The target was shikimate kinase from Bacillaceae, possibly a single domain of the protein.

Target sequence: MKSICLIGFMGSGKTTIGKELAKALQVRYFDTDLEIERWKERKIPLIFEIEGENAFRTYEKEMLQRMPNENAVIATGGGIVENSDNRATLRNCFFVIHLNPTFEDIEDRLRNDETRPLWNQDRDAKLKLFHYRKNLYVECADIVIDIHKQTVAQTVENILHSIKSLRFGDNN

The site lay toward the target's C-terminus. It combined the stretch from Val138 to Val144, which ends in a strand, with Arg91 to Phe95, the last helix and tail from Ser162 to Asn172, and the first two residues of the chain.

The binder began as this nanobody: QVQLVESGGGLVQPGRSLRLSCAASGYSVGLIAMAWYRQAPGKQRELVASINVGGYTDYADSVKGRFTISRDNGKNTVYLQMNSLKPEDTAVYYCNVKFSDYWGQGTQVTVSS

Predicted structure:
């Protein structure tokens, strides 16, 4: 089975949905952001502060290239789509699911979250980032899953239903 | 489940054109990445062209500039326009959901004098 890569804006539930999806499919789970932090022994906000965003984007590209192309669910950071090489890797190597929230969903989920460097901006800047990145997610997506007003369980069930209907990984 | 039927293949002379059609039912072709693949005798199946949900298209190097993938959501159909055909384009052509392991019969394209 081609590995599934979850993309979407910060706060779209990629980690939680990814873990439950991997469990349901009985495959390994990876999170590129957590793998970077483990590899660099440093939390992402500190990487941004000390080394800058460009350094983090370099690590992100390297980590995506190390992810298994088969039999895994991979959650990614919201900015992984900014690099065009990453967009090509996503399109060519993975079955890409775009988890699609509303901007208001993201605002509610991240209201007091200080762990995301690009979220600590004024609202107009956040909205511009949201729309800019949404165009990039759509460019990479094999399928779009609307998550507005959906629980994690409902979202996972919708993904599993889509996979079955499309015969993804079906070799009968 | 989705059902896909390829058509439009045939025998043509080098330099001519064909348009392949992929009629879908059971799912909208506008909601999923679709692709054309081909398999020549004795070779592995290869990706020829793809179109994702957002309309981004991609092509194998061997067909760039000659082939065009497109989609008509109203007819629930994906097309492959093949221009300037060469003998090396001879293969069975398959339409599929990207990365599906299920394959239909396909449509034969033969380019020969």
């Amino acid at each position: 089975m081609k590995s599934i890569c979850l993309i979407g804006f910060m706060g779209s539930g990629k980690t939680t949905i990814g873990k439950e999806l991997a469990k349901a499919l009985q495959v390994r789970y990876f999170d590129t952001d957590l793998e970077i932090e483990r590899w660099k022994e440093r939390k992402i906000p500190l990487i941004f502060e000390i080394e800058g965003e460009n350094a983090f984007r370099t690590y992100e590209k390297e980590m995506l290239q190390r992810m298994p192309n088969e039999n895994a669910v991979i959650a990614t950071g919201g900015g992984i789509v900014e690099n065009s090489d990453n967009r090509a890797t996503l399109r060519n190597c993975f079955f890409v699911i775009h988890l699609n929230p509303t901007f208001e969903d993201i605002e509610d989920r991240l209201r007091n979250d200080e762990t995301r460097p690009l979220w600590n901006q004024d609202r107009d800047a956040k909205l511009k980032l949201f729309h800019y990145r949404k165009n990039l997610y759509v460019e990479c997506a094999d399928i779009v899953i609307d998550i507005h007003k959906q629980t994690v369980a409902q979202t996972v069930e919708n993904i599993l239903h889509s996979i079955k209907s499309l015969r993804f990984g079906d070799n009968n | 489940q989705v059902q896909l039927v390829e058509s439009g293949g045939g025998l043509v002379q080098p330099g001519r054109s064909l348009r392949l059609s992929c009629a879908a039912s059971g799912y909208s072709v506008g909601l999923i990445a679709m692709a054309w693949y081909r398999q020549a005798p004795g070779k592995q199946r290869e990706l020829v062209a793809s179109i994702n949900v957002g309309g981004y298209t991609d092509y194998a190097d061997s067909v760039k500039g000659r082939f065009t993938i497109s989609r008509d959501n109203g007819k629930n159909t994906v097309y492959l326009q093949m221009n300037s055909l060469k003998p090396e384009d001879t293969a069975v052509y398959y339409c599929n959901v990207k990365f599906s392991d299920y394959w239909g019969q396909g449509t034969q394209v033969t380019v020969s004098s």

Numbering runs sequentially along each chain, with no antibody scheme, and every replacement was in the binder. All structures and outcomes here came from computational prediction, and none was measured at the bench. Each trial was built on and compared with the incumbent, the best design up to that point.

## Trial 1: Ala33Ser

Ala33Ser in CDR1 was predicted to be strongly advantageous and became the incumbent. Alanine already rested against target Asp142 and shared a backbone hydrogen bond with it. Serine kept both contacts and added another hydrogen bond to Asp142. Its small hydroxyl probably satisfied the carboxylate without disturbing the backbone pairing.

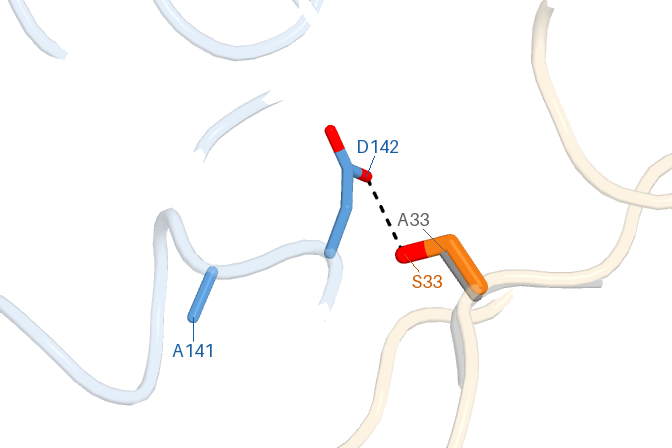
Ala33Ser beside target Ala141 and Asp142, with the old side chain gray, the new one orange and target residues blue. Dashes in these pictures mark polar contacts in a single prediction; the description keeps to bonds found in a majority of the models.

## Trial 2: Tyr56Ser/Phe99Leu

The pair Tyr56Ser/Phe99Leu was predicted to be damaging and was dropped. In CDR2, Ser56 exchanged ring packing against target Glu139 for a hydrogen bond to its backbone. In CDR3, Leu99 kept target Phe95 and reached Ile163 but left Lys2 and Phe94. Losing either broad aromatic surface could have been responsible.

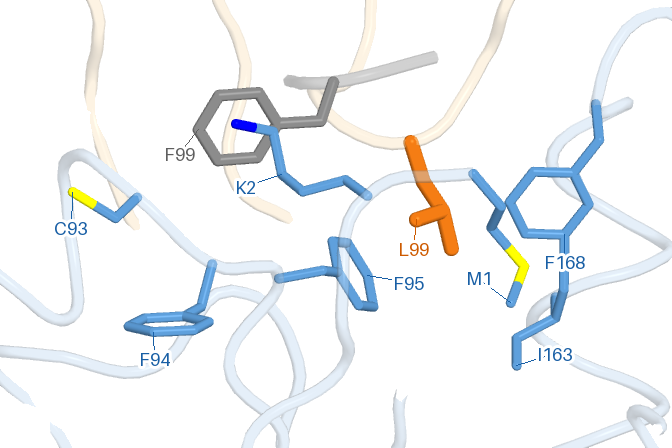
Phe99Leu among target Lys2, Phe94, Phe95 and Ile163.

## Trial 3: Ile32Val/Asp58Asn

Ile32Val/Asp58Asn was predicted to be advantageous, so both replacements were carried forward. The shorter Val32 in CDR1 stayed against the hydrophobic target residues Ile143 and Leu166 but no longer reached Phe95. In CDR2, Asn58 gave up a salt bridge to target Arg91, while binder Asn52 gained a hydrogen bond to the backbone of target Ala141. The loop may have settled better, though neither replacement was tested alone.

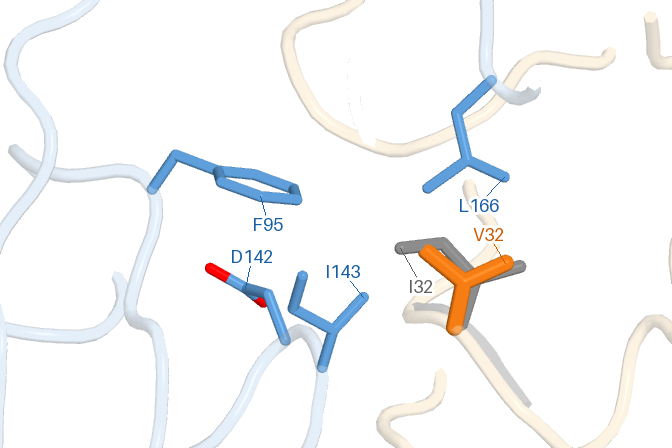
Ile32Val near target Phe95, Ile143 and Leu166.

## Trial 4: Ser33Glu/Tyr102Ile

Ser33Glu/Tyr102Ile was predicted to be severely damaging. Ser33 had hydrogen-bonded to target Asp142, and Tyr102 in CDR3 had lain against target Arg167. The variant could not be placed reliably, so its contacts were unknown. A longer, negative side chain facing Asp142 was a plausible but unisolated cause.

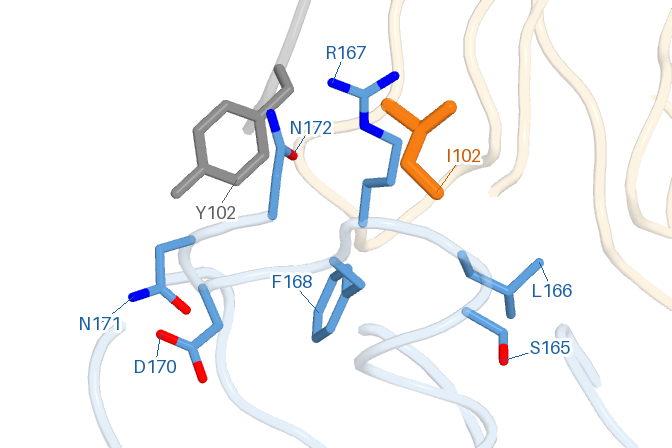
Tyr102Ile overlaid on the earlier design's pose, near target Leu166, Arg167 and Asp170.

## Trial 5: Ser28Thr

Ser28Thr was predicted to be tolerated but neutral, and the incumbent stayed. Neither residue made a lasting target contact from this CDR1 position, so the extra methyl group presumably had little to act on.

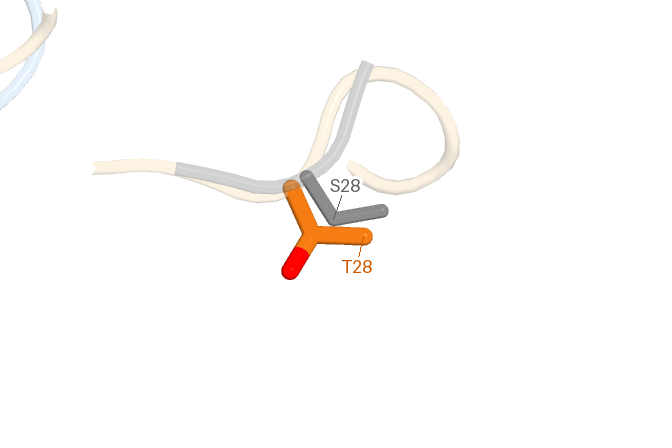
Ser28Thr, with no target residue near enough to draw.

## Trial 6: Val32His/Tyr102Asn

The prediction for Val32His/Tyr102Asn was severely damaging. His32 retained target Ile143 but lost Leu166, and Asn102 let go of target Arg167. The binder's N-terminal contacts also disappeared: Gln1 with target Arg167, and Val2 with target Ser165 and Leu166. The more polar replacements probably covered this helix end poorly.

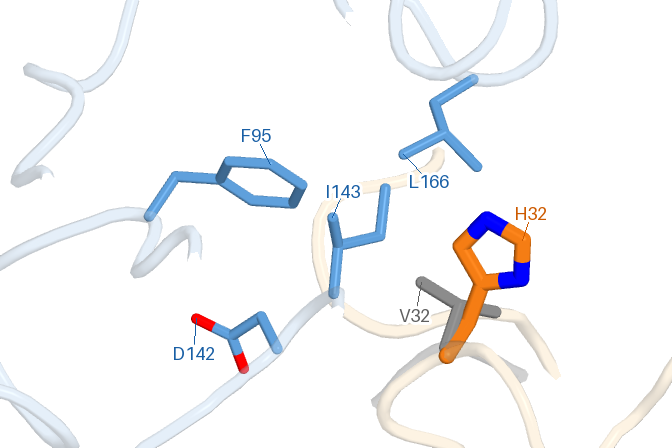
Val32His beside target Phe95, Ile143 and Leu166.

## Trial 7: Asn52Ile/Asp101Asn

Asn52Ile/Asp101Asn was predicted to be highly damaging. Asn52 had hydrogen-bonded to the target backbone at Val138, Glu139 and Ala141, whereas isoleucine merely pressed against Arg91, Glu139 and Cys140. In CDR3, Asn101 still touched target Gly169 but lost the hydrogen bond to it. Leaving backbone polar groups without partners likely contributed.

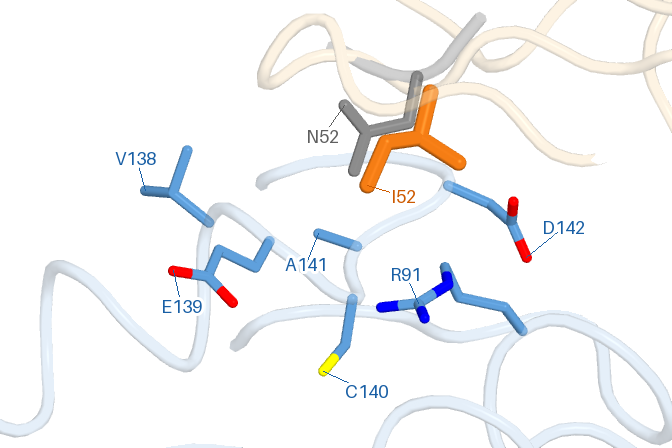
Asn52Ile near target Arg91, Val138, Glu139 and Ala141.

## Trial 8: Lys98Phe

On its own, Lys98Phe in CDR3 was predicted to be severely damaging. Lysine had formed a salt bridge with target Asp142 and a hydrogen bond to the backbone of target Arg91. Phenylalanine can supply neither, which may explain why no dependable pose emerged.

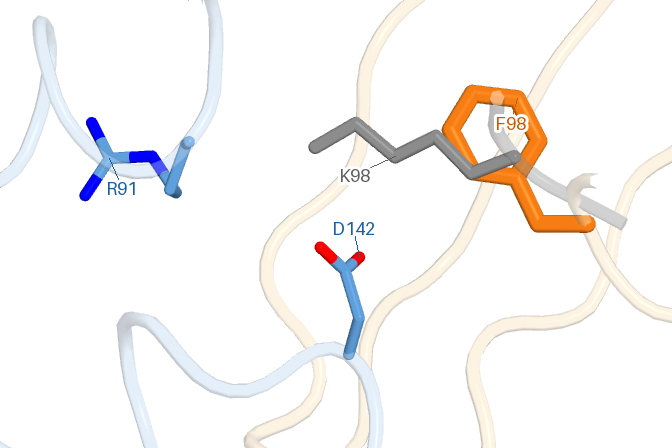
Lys98Phe with target Arg91 and Asp142.

## Trial 9: Val53Ile/Tyr102Ile

Together, Val53Ile/Tyr102Ile were predicted to be highly damaging. Ile53 in CDR2 extended its reach from target Ala141 to Ile143 and Val144, and Ile102 touched target Leu166 as well as Arg167. Binder Asp101 even gained a salt bridge to Arg167. However, binder Gln1 and Val2 lost their hold on the helix end, which may have outweighed the new contacts.

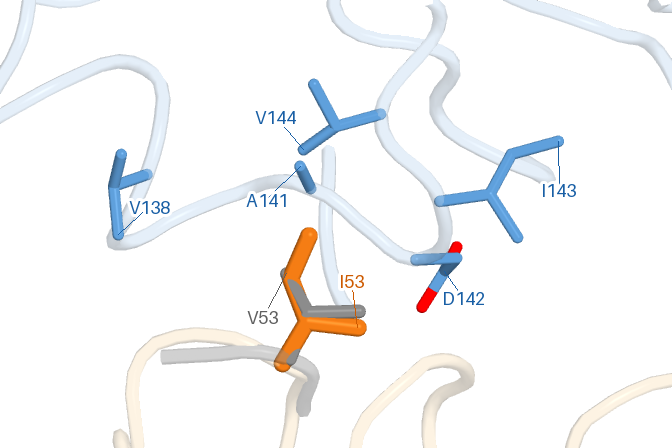
Val53Ile beside target Ala141, Ile143 and Val144.

## Trial 10: Lys98Gln

Lys98Gln was predicted to be severely damaging. Glutamine kept neither bond to target Arg91 and Asp142. The binder shifted, forming backbone bonds with target Ala141 and Val144 while losing its N-terminal contacts. Taken with the phenylalanine result, this suggested that lysine's charge and reach mattered, and that polarity alone was insufficient.

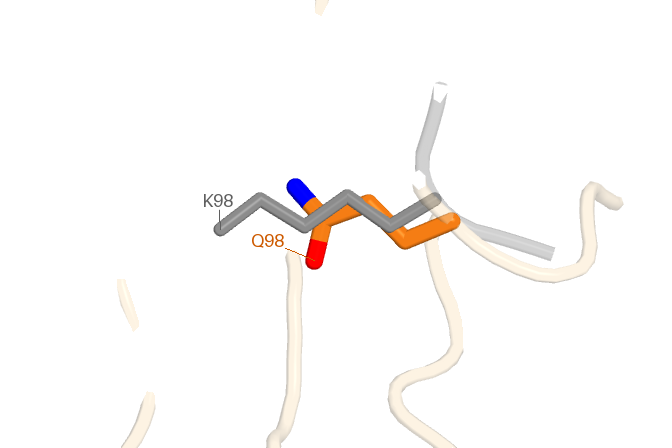
Lys98Gln with the old binder overlaid on the new pose and no target residue near enough to draw.

## Trial 11: Tyr56Phe/Ser100Ala

Tyr56Phe/Ser100Ala was predicted to be advantageous and became the incumbent. Each replacement removed a hydroxyl. Phe56 still lay against target Glu139, while Ala100 in CDR3 lost serine's hydrogen bond to the backbone of target Arg167. New hydrogen bonds joined binder Tyr102 to the backbone of target Leu166, and the backbone of binder Trp103 to target Asn172. CDR3 may have fitted the tail better, but the credit belonged to the pair.

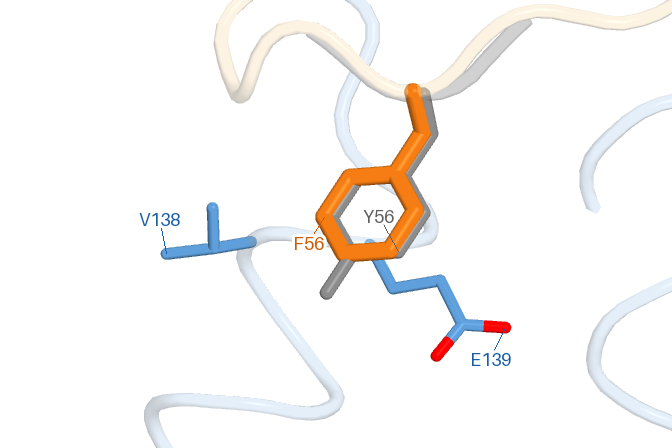
Tyr56Phe near target Val138 and Glu139.

## Trial 12: Leu31Arg/Val53Thr

Leu31Arg/Val53Thr was predicted to be damaging. Position 31 in CDR1 only grazed target Asp142 and Ile143 with either side chain. Thr53 lost valine's packing against target Ala141, perhaps because a hydroxyl replaced a methyl. Binder Asn58 gained a hydrogen bond to target Arg91, but binder Val2 and Trp103 lost their hydrogen bonds to the target.

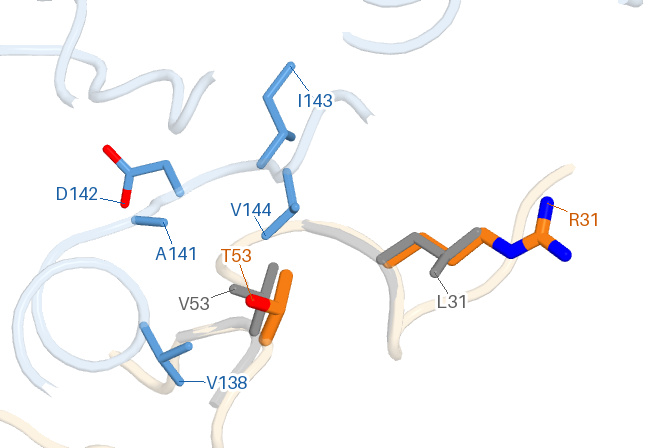
Leu31Arg/Val53Thr beside target Ala141, Asp142, Ile143 and Val144.

## Trial 13: Gly54Asp/Phe56Leu

The CDR2 pair Gly54Asp/Phe56Leu was predicted to be severely damaging. Gly54 had brushed target Val138, and Phe56 had covered target Glu139. No trustworthy pose remained to explain the result. An added acid near Glu139, the loss of glycine's flexibility and the missing ring were all possible causes.

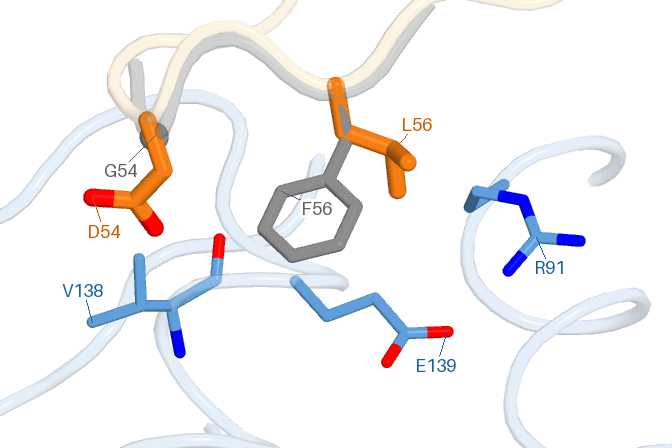
Gly54Asp/Phe56Leu overlaid on the earlier design's pose, near target Arg91, Val138 and Glu139.

## Trial 14: Val32Arg/Phe99Asp

Val32Arg/Phe99Asp was predicted to be highly damaging. In this incumbent, Val32 touched target Phe95, Ile143 and Leu166, and arginine lost Leu166. Asp99 formed a salt bridge with target Lys2 but abandoned Asn92 and Phe94. The pose moved and the binder lost N-terminal contacts. Charges apparently made poor substitutes for nonpolar packing here.

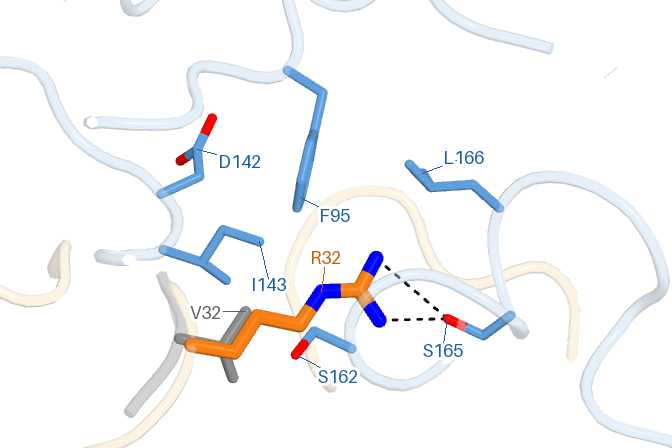
Val32Arg among target Phe95, Ile143 and Leu166.

## Trial 15: Tyr27Asn/Asp101Ser

The combination Tyr27Asn/Asp101Ser was predicted to be damaging. Tyr27 in CDR1 had rested on target Ser165 and Leu166, whereas asparagine offered only a hydrogen bond to Ser165. Position 101 remained at the margin of the interface, and binder Tyr102 lost its bond to Leu166. Poorer coverage of that leucine was a reasonable explanation.

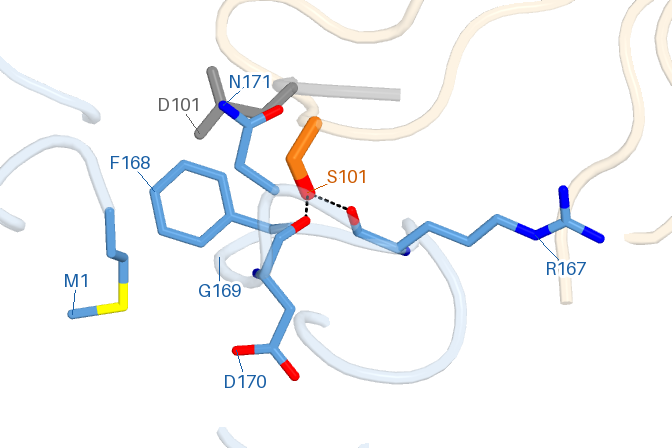
Asp101Ser near target Arg167, Asp170 and Asn171.

## Trial 16: Tyr27Ile/Phe56Tyr

Tyr27Ile/Phe56Tyr was predicted to be severely damaging. The restored Tyr56 kept target Glu139 and added packing and a hydrogen bond with Arg91. Ile27, however, scarcely reached target Leu166, and the binder lost N-terminal contacts. Since earlier incumbents carried Tyr56, suspicion fell more on position 27, without proof.

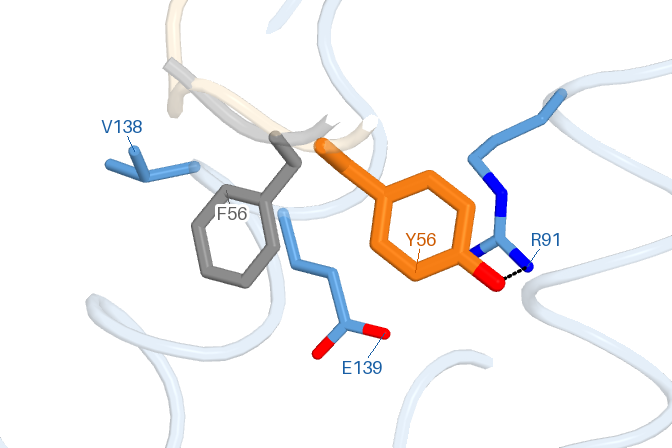
Phe56Tyr beside target Arg91, Val138 and Glu139.

## Trial 17: Asn58Glu

Asn58Glu was predicted to be damaging. Asparagine had only skimmed target Arg91, while glutamate lay against it and formed a salt bridge. Meanwhile, binder Lys98 lost its salt bridge to target Asp142, and binder Tyr102 its bond to target Leu166. The new ion pair seemed to come at the expense of more useful contacts.

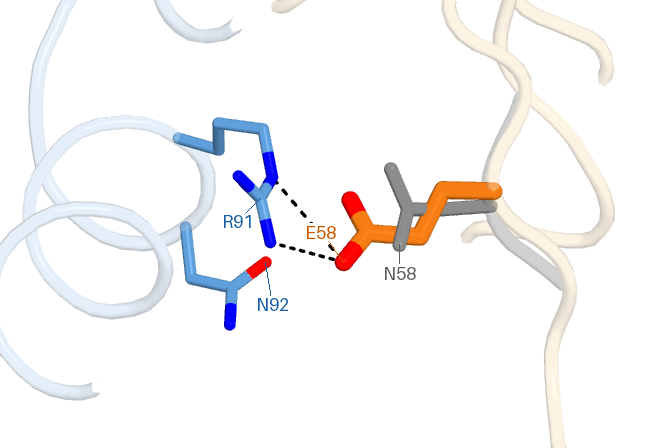
Asn58Glu with target Arg91 and Asn92.

## The resulting design

The best design was the incumbent from trial 11, carrying Ile32Val/Ala33Ser/Tyr56Phe/Asp58Asn/Ser100Ala. This set was predicted to be strongly advantageous over the start, with a confidently modelled interface.

Final sequence: QVQLVESGGGLVQPGRSLRLSCAASGYSVGLVSMAWYRQAPGKQRELVASINVGGFTNYADSVKGRFTISRDNGKNTVYLQMNSLKPEDTAVYYCNVKFADYWGQGTQVTVSS

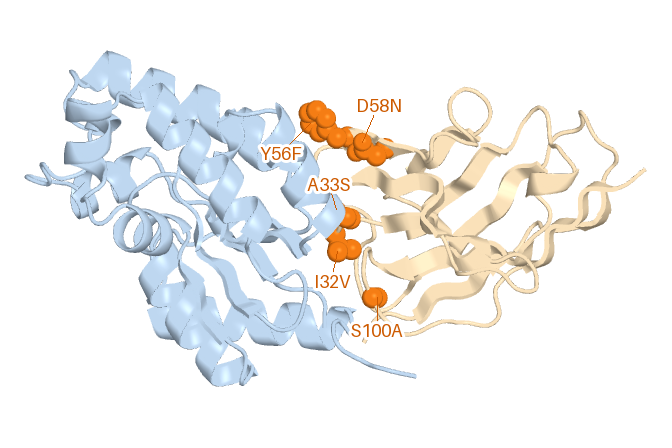
The final complex, with the target pale blue, the binder pale orange and side chains changed from the start as orange spheres.

The predictions favored a binder with precise polar partners around target Asp142: a small hydroxyl at position 33 and lysine at 98, both supported by single replacements. Asn52 complemented them by bonding to the neighboring target backbone.

The remaining preferences came mostly from paired replacements and were less certain. They pointed to compact nonpolar residues at binder position 32, against target Phe95, Ile143 and Leu166, and at 53, against target Ala141. Aromatic rings were favored at binder positions 27 and 102 around the helix end, at 56 over target Glu139, and at 99 beside target Lys2 and Phe94.

The predictions disfavored designs that removed those rings or Lys98, put bulky polar or charged residues at 32 or 33, or loosened binder Gln1 and Val2 from the helix end. Extra contacts, even salt bridges, did not compensate for such losses.